# Mutating a minibinder against a SufE family protein

The target is a SufE family protein from Gammaproteobacteria.

Target sequence: MSNPANAPGNDCHPDIDQVQDQIVDEFSLFDDWLDRYQYIIDLGRKLEPLNDEQMRDEDLLPGCQSSVWLHASGNADLLEFKANSDAAIVSGLIYLLLRVYSGRSAREIIESEPRFVTELGLGQHLSATRANGLRAMLEAIQTHAREALRHERN

Starting minibinder sequence: QNEFEKILMKILDDAEDEEELLIFLKHVEKKAGGDAEDYLKDVEDDDEDEEERFEKLKKAIRKYIKELVKENKLKKQ

Predicted complex (target, then binder):
């Protein structure tokens, strides 16, 4: 009983809903969509570069217009995601997705909804091609979480 | 100032199809309080090569943004 530091409700570990609210609040600082685009691109510059082992064809997401690589690791108790893209706006969208979903249990991911996508108006301001890519990334994350739970034994 | 223009040019360069360019352009026009109609006159509506039309549209939008920056019409608040 020596380490309660990672208990739910500690101030440094917001849950998926809280992180989504934080993202929406951050974007409320920007008056128009060009400023939001700029912020998204700036966020994408923070993504870690992928190495060659993380850029395998099996990690390439189908249905994305740009090259998007997504790598999942861990297990049902703690899933980690790494991803990047050759398009700056897509890398920024990836950064937001990883902020919400990486470092979570599979159950947390499956039981959540990506409210920030709607609340930021991303569907109204992205082309159909970009919006479809975002949806594909979200579905890939959900698929990984479902697979992690399937491998969990009782 | 110069960083905002760089970001706009990066968004423009990363666009993958005409729809994305036109959505981006609408937002630029809104921020500047104007329209780019004079810059788009060289972009034909006919059945020219889609790639050629796309590149012409990019070029027109780039000229428009550069002029807006020169006229100080795209400053952040």
């Amino acid at each position: 009983m020596s380490n309660p530091a990672n208990a739910p409700g500690n101030d440094c570990h917001p849950d998926i809903d809280q992180v989504q609210d934080q993202i929406v609040d951050e974007f409320s600082l920007f008056d128009d969509w060009l400023d939001r685009y700029q912020y998204i691109i700036d966020l994408g510059r923070k993504l870690e570069p992928l190495n060659d082992e993380q850029m395998r064809d099996e990690d390439l997401l189908p249905g994305c217009q740009s090259s998007v690589w997504l790598h999942a690791s861990g297990n049902a108790d703690l899933l980690e995601f790494k991803a990047n893209s050759d398009a700056a706006i897509v890398s920024g969208l990836i950064y937001l997705l990883l902020r919400v979903y990486s470092g979570r249990s599979a159950r947390e991911i499956i039981e959540s909804e990506p409210r920030f996508v709607t609340e930021l108006g991303l569907g109204q301001h992205l082309s159909a091609t970009r919006a479809n890519g975002l949806r594909a990334m979200l579905e890939a994350i959900q698929t990984h979480a479902r697979e992690a739970l399937r491998h969990e034994r009782n | 100032q110069n960083e905002f223009e760089k970001i706009l040019m990066k968004i423009l360069d990363d666009a993958e199809d005409e729809e994305e360019l036109l959505i981006f352009l609408k937002h630029v026009e809104k921020k500047a309080g104007g329209d780019a109609e004079d810059y788009l006159k060289d972009v034909e509506d006919d059945d020219e090569d889609e790639e050629e039309r796309f590149e012409k549209l990019k070029k027109a939008i780039r000229k428009y943004i550069k002029e807006l920056v020169k006229e100080n019409k795209l400053k952040k608040q």

All structures and binding effects described here are predicted in silico, not measured.

## H27R

The H27R variant, modelled in complex with the target, is seemingly a weaker binder than the starting design. H27, in the binder's second helix, rests against the target's W33 and L34. With arginine there, the model cannot place the binder reliably. A long, charged side chain may suit this hydrophobic spot poorly. The starting design remains the incumbent, the best so far.

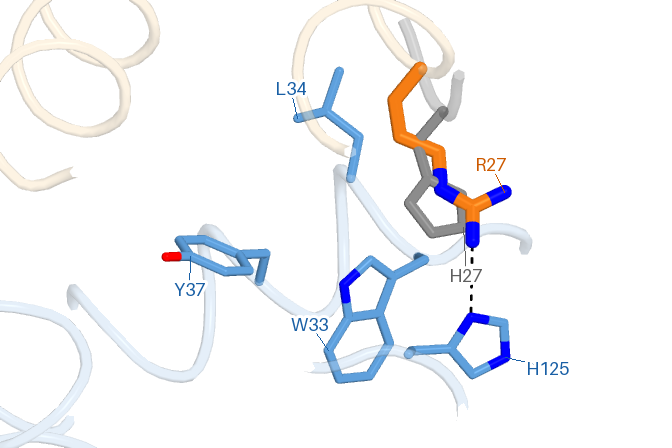
H27R beside target W33, L34, Y37 and H125, with the old side chain gray, the new one orange and target residues blue. Throughout, dashed lines are the polar contacts of just the one model drawn; the text follows the consensus of the predictions, so the two can differ.

## E20Q+K76E+Q77N

In the E20Q+K76E+Q77N variant, predicted recognition of the target is poorer than in the incumbent. The binder's E20, in helix 2, forms a salt bridge with target R130, while its terminal residues K76 and Q77 only graze target Q38 and D31. No dependable binding mode emerges. Neutralizing E20 is a plausible cause, but three simultaneous mutations cannot be disentangled. All are dropped.

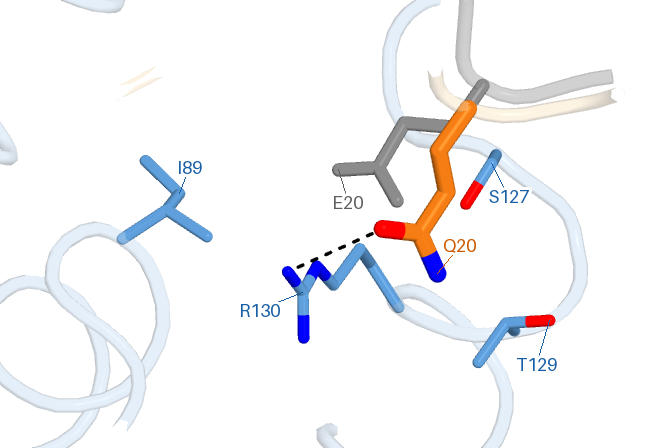
E20Q with target I89, S127, T129 and R130.

## E19R

Our model estimates that E19R diminishes binding. E19, in binder helix 2, lies against target S127 and hydrogen-bonds to the backbone of target A128. The variant's placement is uncertain. Glutamate can accept a hydrogen bond from a backbone NH, whereas arginine's side chain is a donor, which may explain the loss. E19 stays.

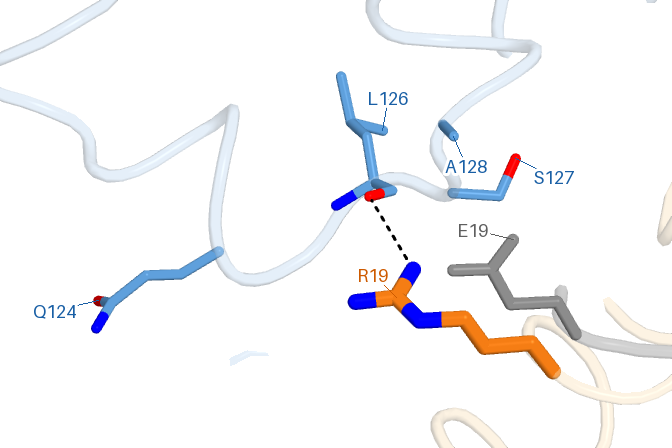
E19R with target Q124, L126, S127 and A128.

## I7W+E16F+E20Y

Checked in silico, I7W+E16F+E20Y looks like a downgrade. I7, in binder helix 1, touches target Q38 and I41. E16, in the following loop, meets target Q65, hydrogen-bonds to S66 and, like E20, pairs with R130. The three aromatic replacements add bulk and remove both acidic partners of that arginine. Either could explain why no convincing complex forms, and the incumbent stands.

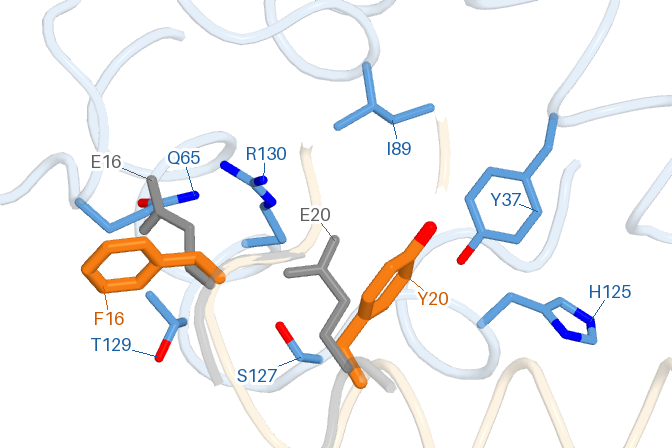
E20Y and E16F laid onto the earlier design's pose, near target Y37, Q65, S127 and R130.

## K31R

The modelled K31R variant is seemingly a stronger binder. K31, in binder helix 2, forms salt bridges with target D32 and D35 and touches L34. Arginine keeps both bridges, though the L34 contact drops out in this structure. No new partner explains the gain, but the broad guanidinium group may engage two carboxylates better than lysine's amine does. K31R becomes the incumbent.

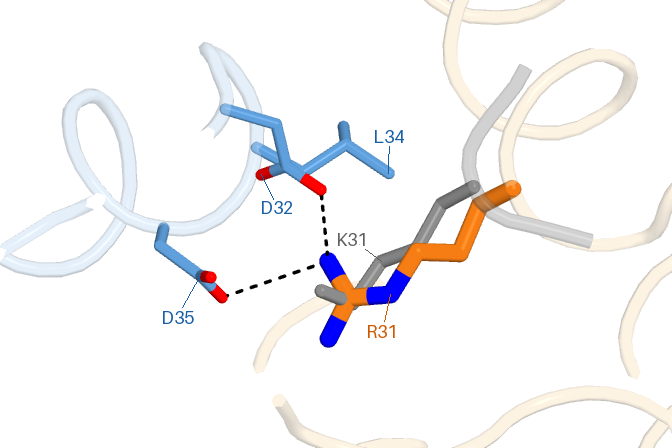
K31R with target D32, L34 and D35.

## E20Y

In the E20Y variant, computed recognition of the target is far poorer than in the incumbent. Binder E20 now hydrogen-bonds to target Y37 as well as pairing with R130. Tyrosine alone is enough to leave the complex without a trustworthy arrangement. This suggests that the site needs the negative charge, has no room for a ring, or both. E20 is retained.

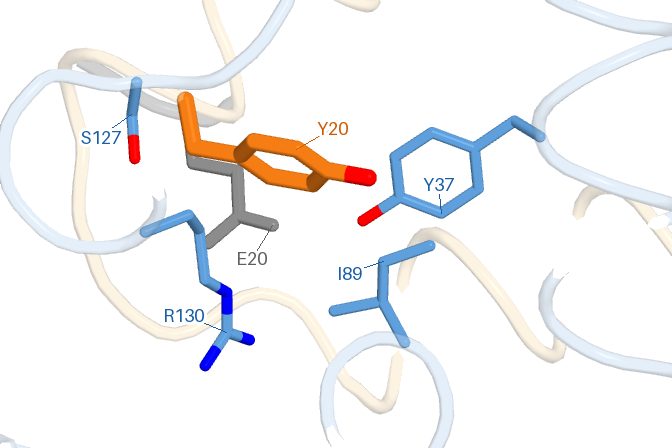
E20Y laid onto the earlier design's pose, among target Y37, I89, S127 and R130.

## H27N

Our model estimates that H27N boosts binding. The smaller asparagine keeps histidine's contact with target L34 but gives up W33. Elsewhere, binder I23 gains a contact with target H125, and binder E20 loses its hydrogen bond to target Y37. Given the earlier arginine result, a compact, neutral side chain may let helix 2 settle more comfortably. H27N joins K31R in the incumbent.

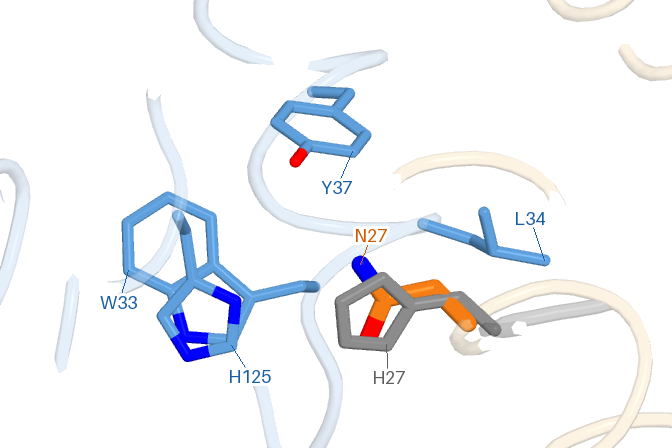
H27N with target W33, L34, Y37 and H125.

## E19D+N27G+Q77H

Evaluated in silico, E19D+N27G+Q77H looks like a major downgrade. In the incumbent, E19 engages target S127 and A128, N27 touches target L34, and Q77 lies against target D35. The variant cannot be positioned with any certainty. Aspartate may fall short of the A128 backbone, and glycine both removes a side chain and tends to destabilize helices, but neither is tested alone. The set is discarded.

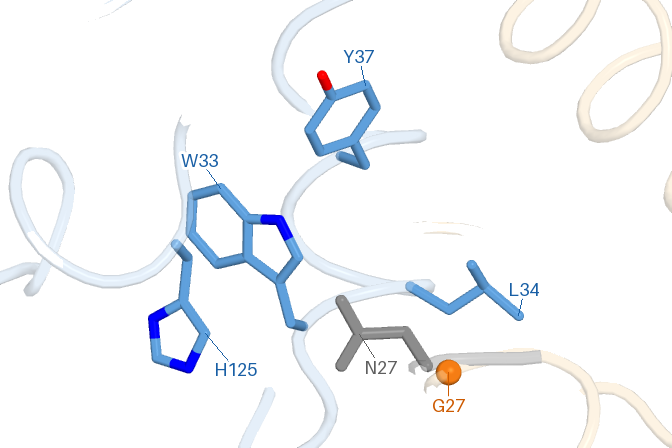
N27G with target W33, L34, Y37 and H125.

## E20Q+F24W+R31N

The E20Q+F24W+R31N variant, modelled with the target, appears to be a much weaker binder, with no well-defined binding mode. It removes the charges behind the salt bridges from binder E20 to target R130 and from binder R31 to target D32 and D35. It also enlarges F24, which sits in helix 2 against target L34 and Y37. Any of these could be costly, and none is kept.

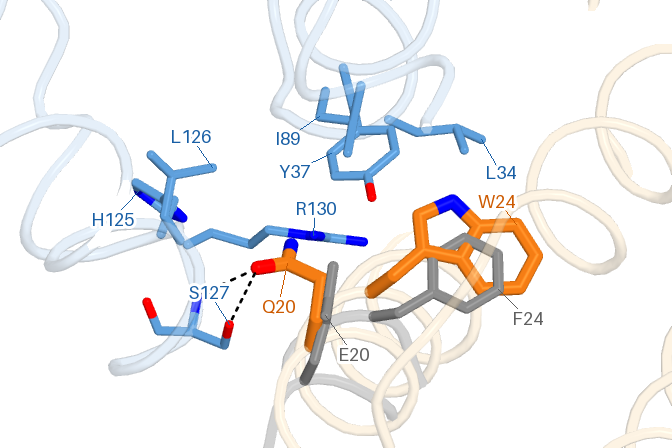
E20Q and F24W with target L34, Y37, H125, S127 and R130.

## F4V+L8I+E20R

In the F4V+L8I+E20R variant, predicted recognition falls far below the incumbent's. F4 and L8, in binder helix 1, both cover target L34, and F4 also reaches Q38. Their beta-branched replacements are less suited to a helix, while E20R puts a positive charge beside target R130. Repulsion could explain the failure to find a reliable complex, though altered packing may contribute. The incumbent is unchanged.

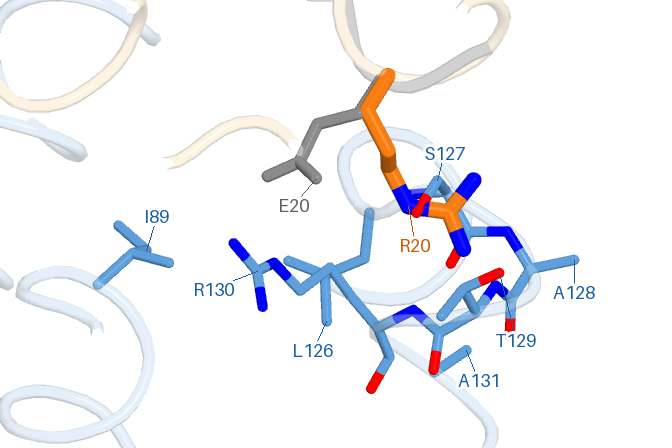
E20R laid onto the earlier design's pose, near target I89, S127, T129 and R130.

## R31M

Our model estimates that R31M sharply diminishes binding. In the incumbent, binder R31 touches target L34 and bridges to D32 and D35. Methionine is long enough to offer similar packing but has no charge, and the binder's placement becomes doubtful. Since both lysine and arginine support a complex, positive charge is probably what this position needs. R31 stays.

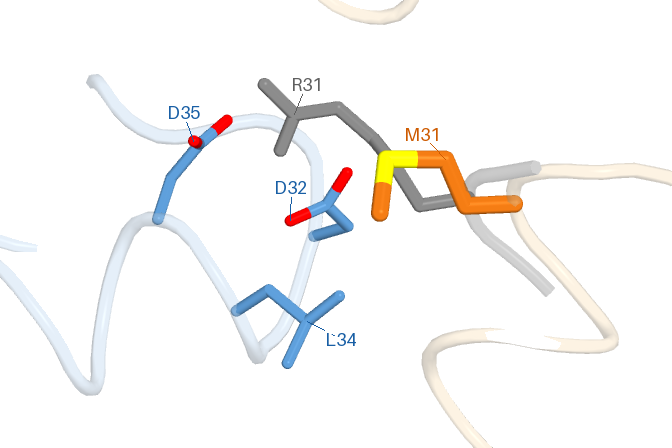
R31M with target D32, L34 and D35.

## Q77M

Checked in silico, Q77M looks like a wash. The binder's last residue rests against target D35 as glutamine and makes no lasting contact as methionine. Binder F4 also loses touch with target Q38. These contacts seem to contribute little, as is common at the edge of an interface. The incumbent keeps Q77.

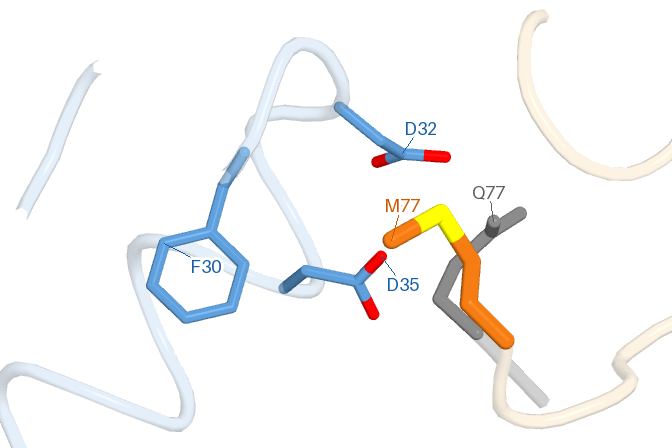
Q77M with target F30, D32 and D35.

## D14M+F24Y+N27V

The modelled D14M+F24Y+N27V variant is seemingly a far weaker binder, and its pose is unresolved. D14, in binder helix 1, touches target A87 and hydrogen-bonds to the backbone of A88, while its own backbone bonds to target R130. Methionine cannot replace the carboxylate's hydrogen bond. F24Y and N27V also alter the surface facing target L34, so the cause remains open. None is carried forward.

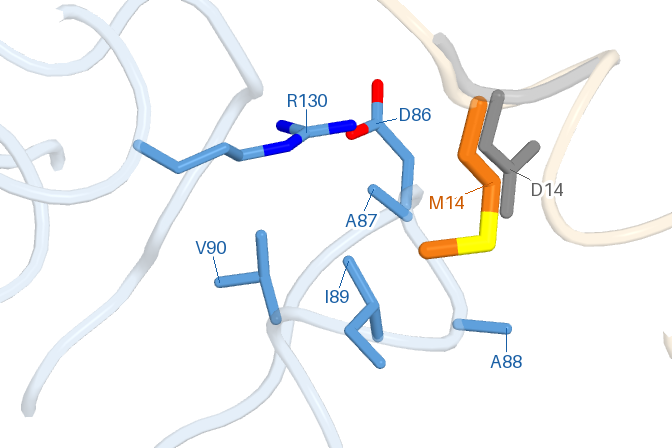
D14M laid onto the earlier design's pose, near target A87, A88, I89 and R130.

## K10L

In the K10L variant, predicted recognition of the target is greatly improved over the incumbent. K10, in binder helix 1, touches only target A88, whereas leucine reaches both A88 and I41. Binder N27 also gains a hydrogen bond to target H125, while the F4 contact with target Q38 and the D14 contact with target A87 lapse. Replacing an unpaired charge with a hydrophobic group between two nonpolar residues probably drives the gain. K10L enters the incumbent.

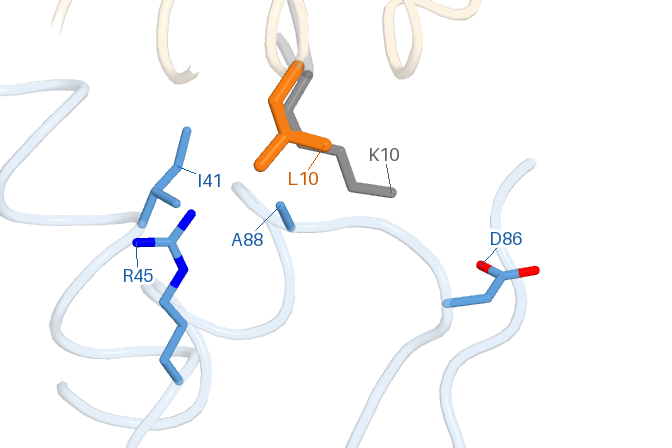
K10L with target I41, R45, D86 and A88.

## I7M+D14E+V28I

Our model estimates that I7M+D14E+V28I boosts binding. M7 keeps isoleucine's contacts with target Q38 and I41, and I28, in helix 2, lies on target L34 as valine did. E14 preserves the hydrogen bonds to target A88 and R130 and restores contact with A87. A salt bridge between binder E3 and target R45 is lost. Slightly longer side chains may fill the interface better, but no single mutation can be credited. All three are adopted.

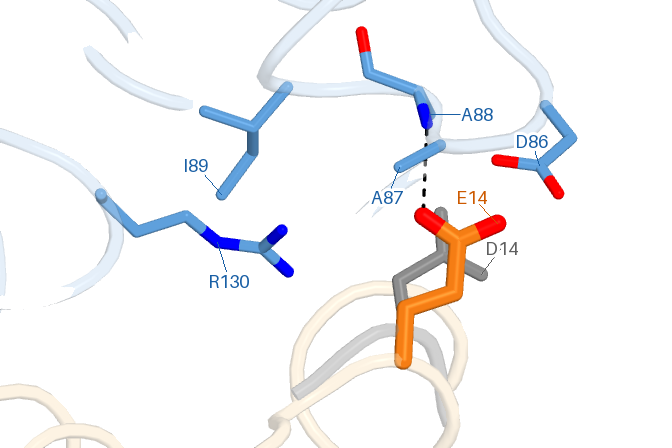
D14E with target D86, A87, A88, I89 and R130.

## E19Q

Assessed in silico, E19Q looks about even with the incumbent. Glutamine keeps the contact with target S127 and the hydrogen bond to the A128 backbone, and binder E20 now also touches S127. Set beside E19R, this suggests that position 19 needs a hydrogen-bond acceptor of suitable length more than a negative charge. With no clear gain, E19 stays.

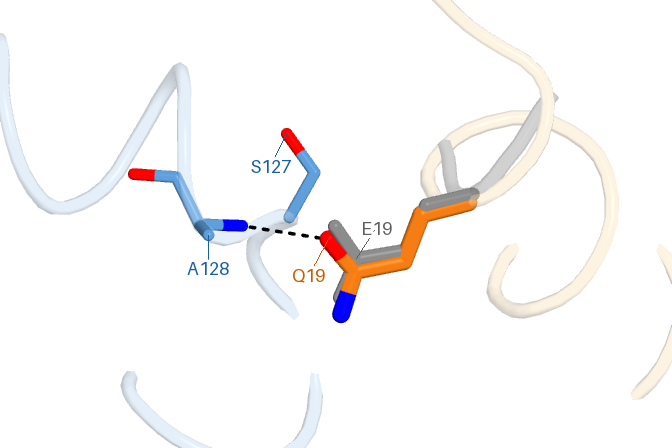
E19Q with target S127 and A128.

## The resulting design

The best design carries I7M+K10L+D14E+H27N+V28I+K31R. It is predicted to bind far better than the starting design, through a confidently modelled interface.

Final sequence: QNEFEKMLMLILDEAEDEEELLIFLKNIEKRAGGDAEDYLKDVEDDDEDEEERFEKLKKAIRKYIKELVKENKLKKQ

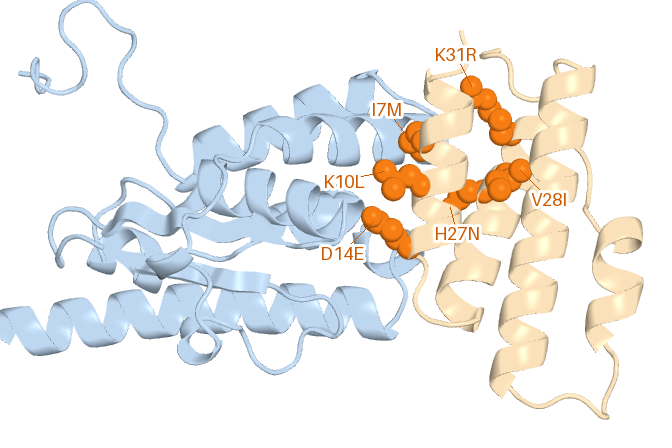
The whole final complex, with the target pale blue, the binder pale orange and side chains that differ from the start as orange spheres.

## What this target wants from a binder

The predictions favor a hydrophobic core flanked by matched charges. Binder F4, L8, F24 and I28 surround target L34, while M7, L10 and I11 cover target I41, extending to Y37, A88 and I89. Leucine at position 10 is strongly preferred to lysine. Position 27 does best with compact, neutral asparagine, which in the final model hydrogen-bonds to target Y37 and H125.

On one flank, the models favor a positive residue at binder position 31, preferably arginine, facing target D32 and D35. On the other, glutamates at binder positions 16 and 20 pair with target R130. Every variant that replaces E20 is predicted to bind worse, although only tyrosine is tested alone. Hydrogen-bond acceptors complete this side: an acid at position 14 for the target's A88 backbone, D17 for target T129, and glutamate or glutamine at 19 for the A128 backbone.

The predictions argue against removing the charges at binder positions 20 and 31, placing arginine at 19 or 27, or expecting much from the binder's C-terminal residue.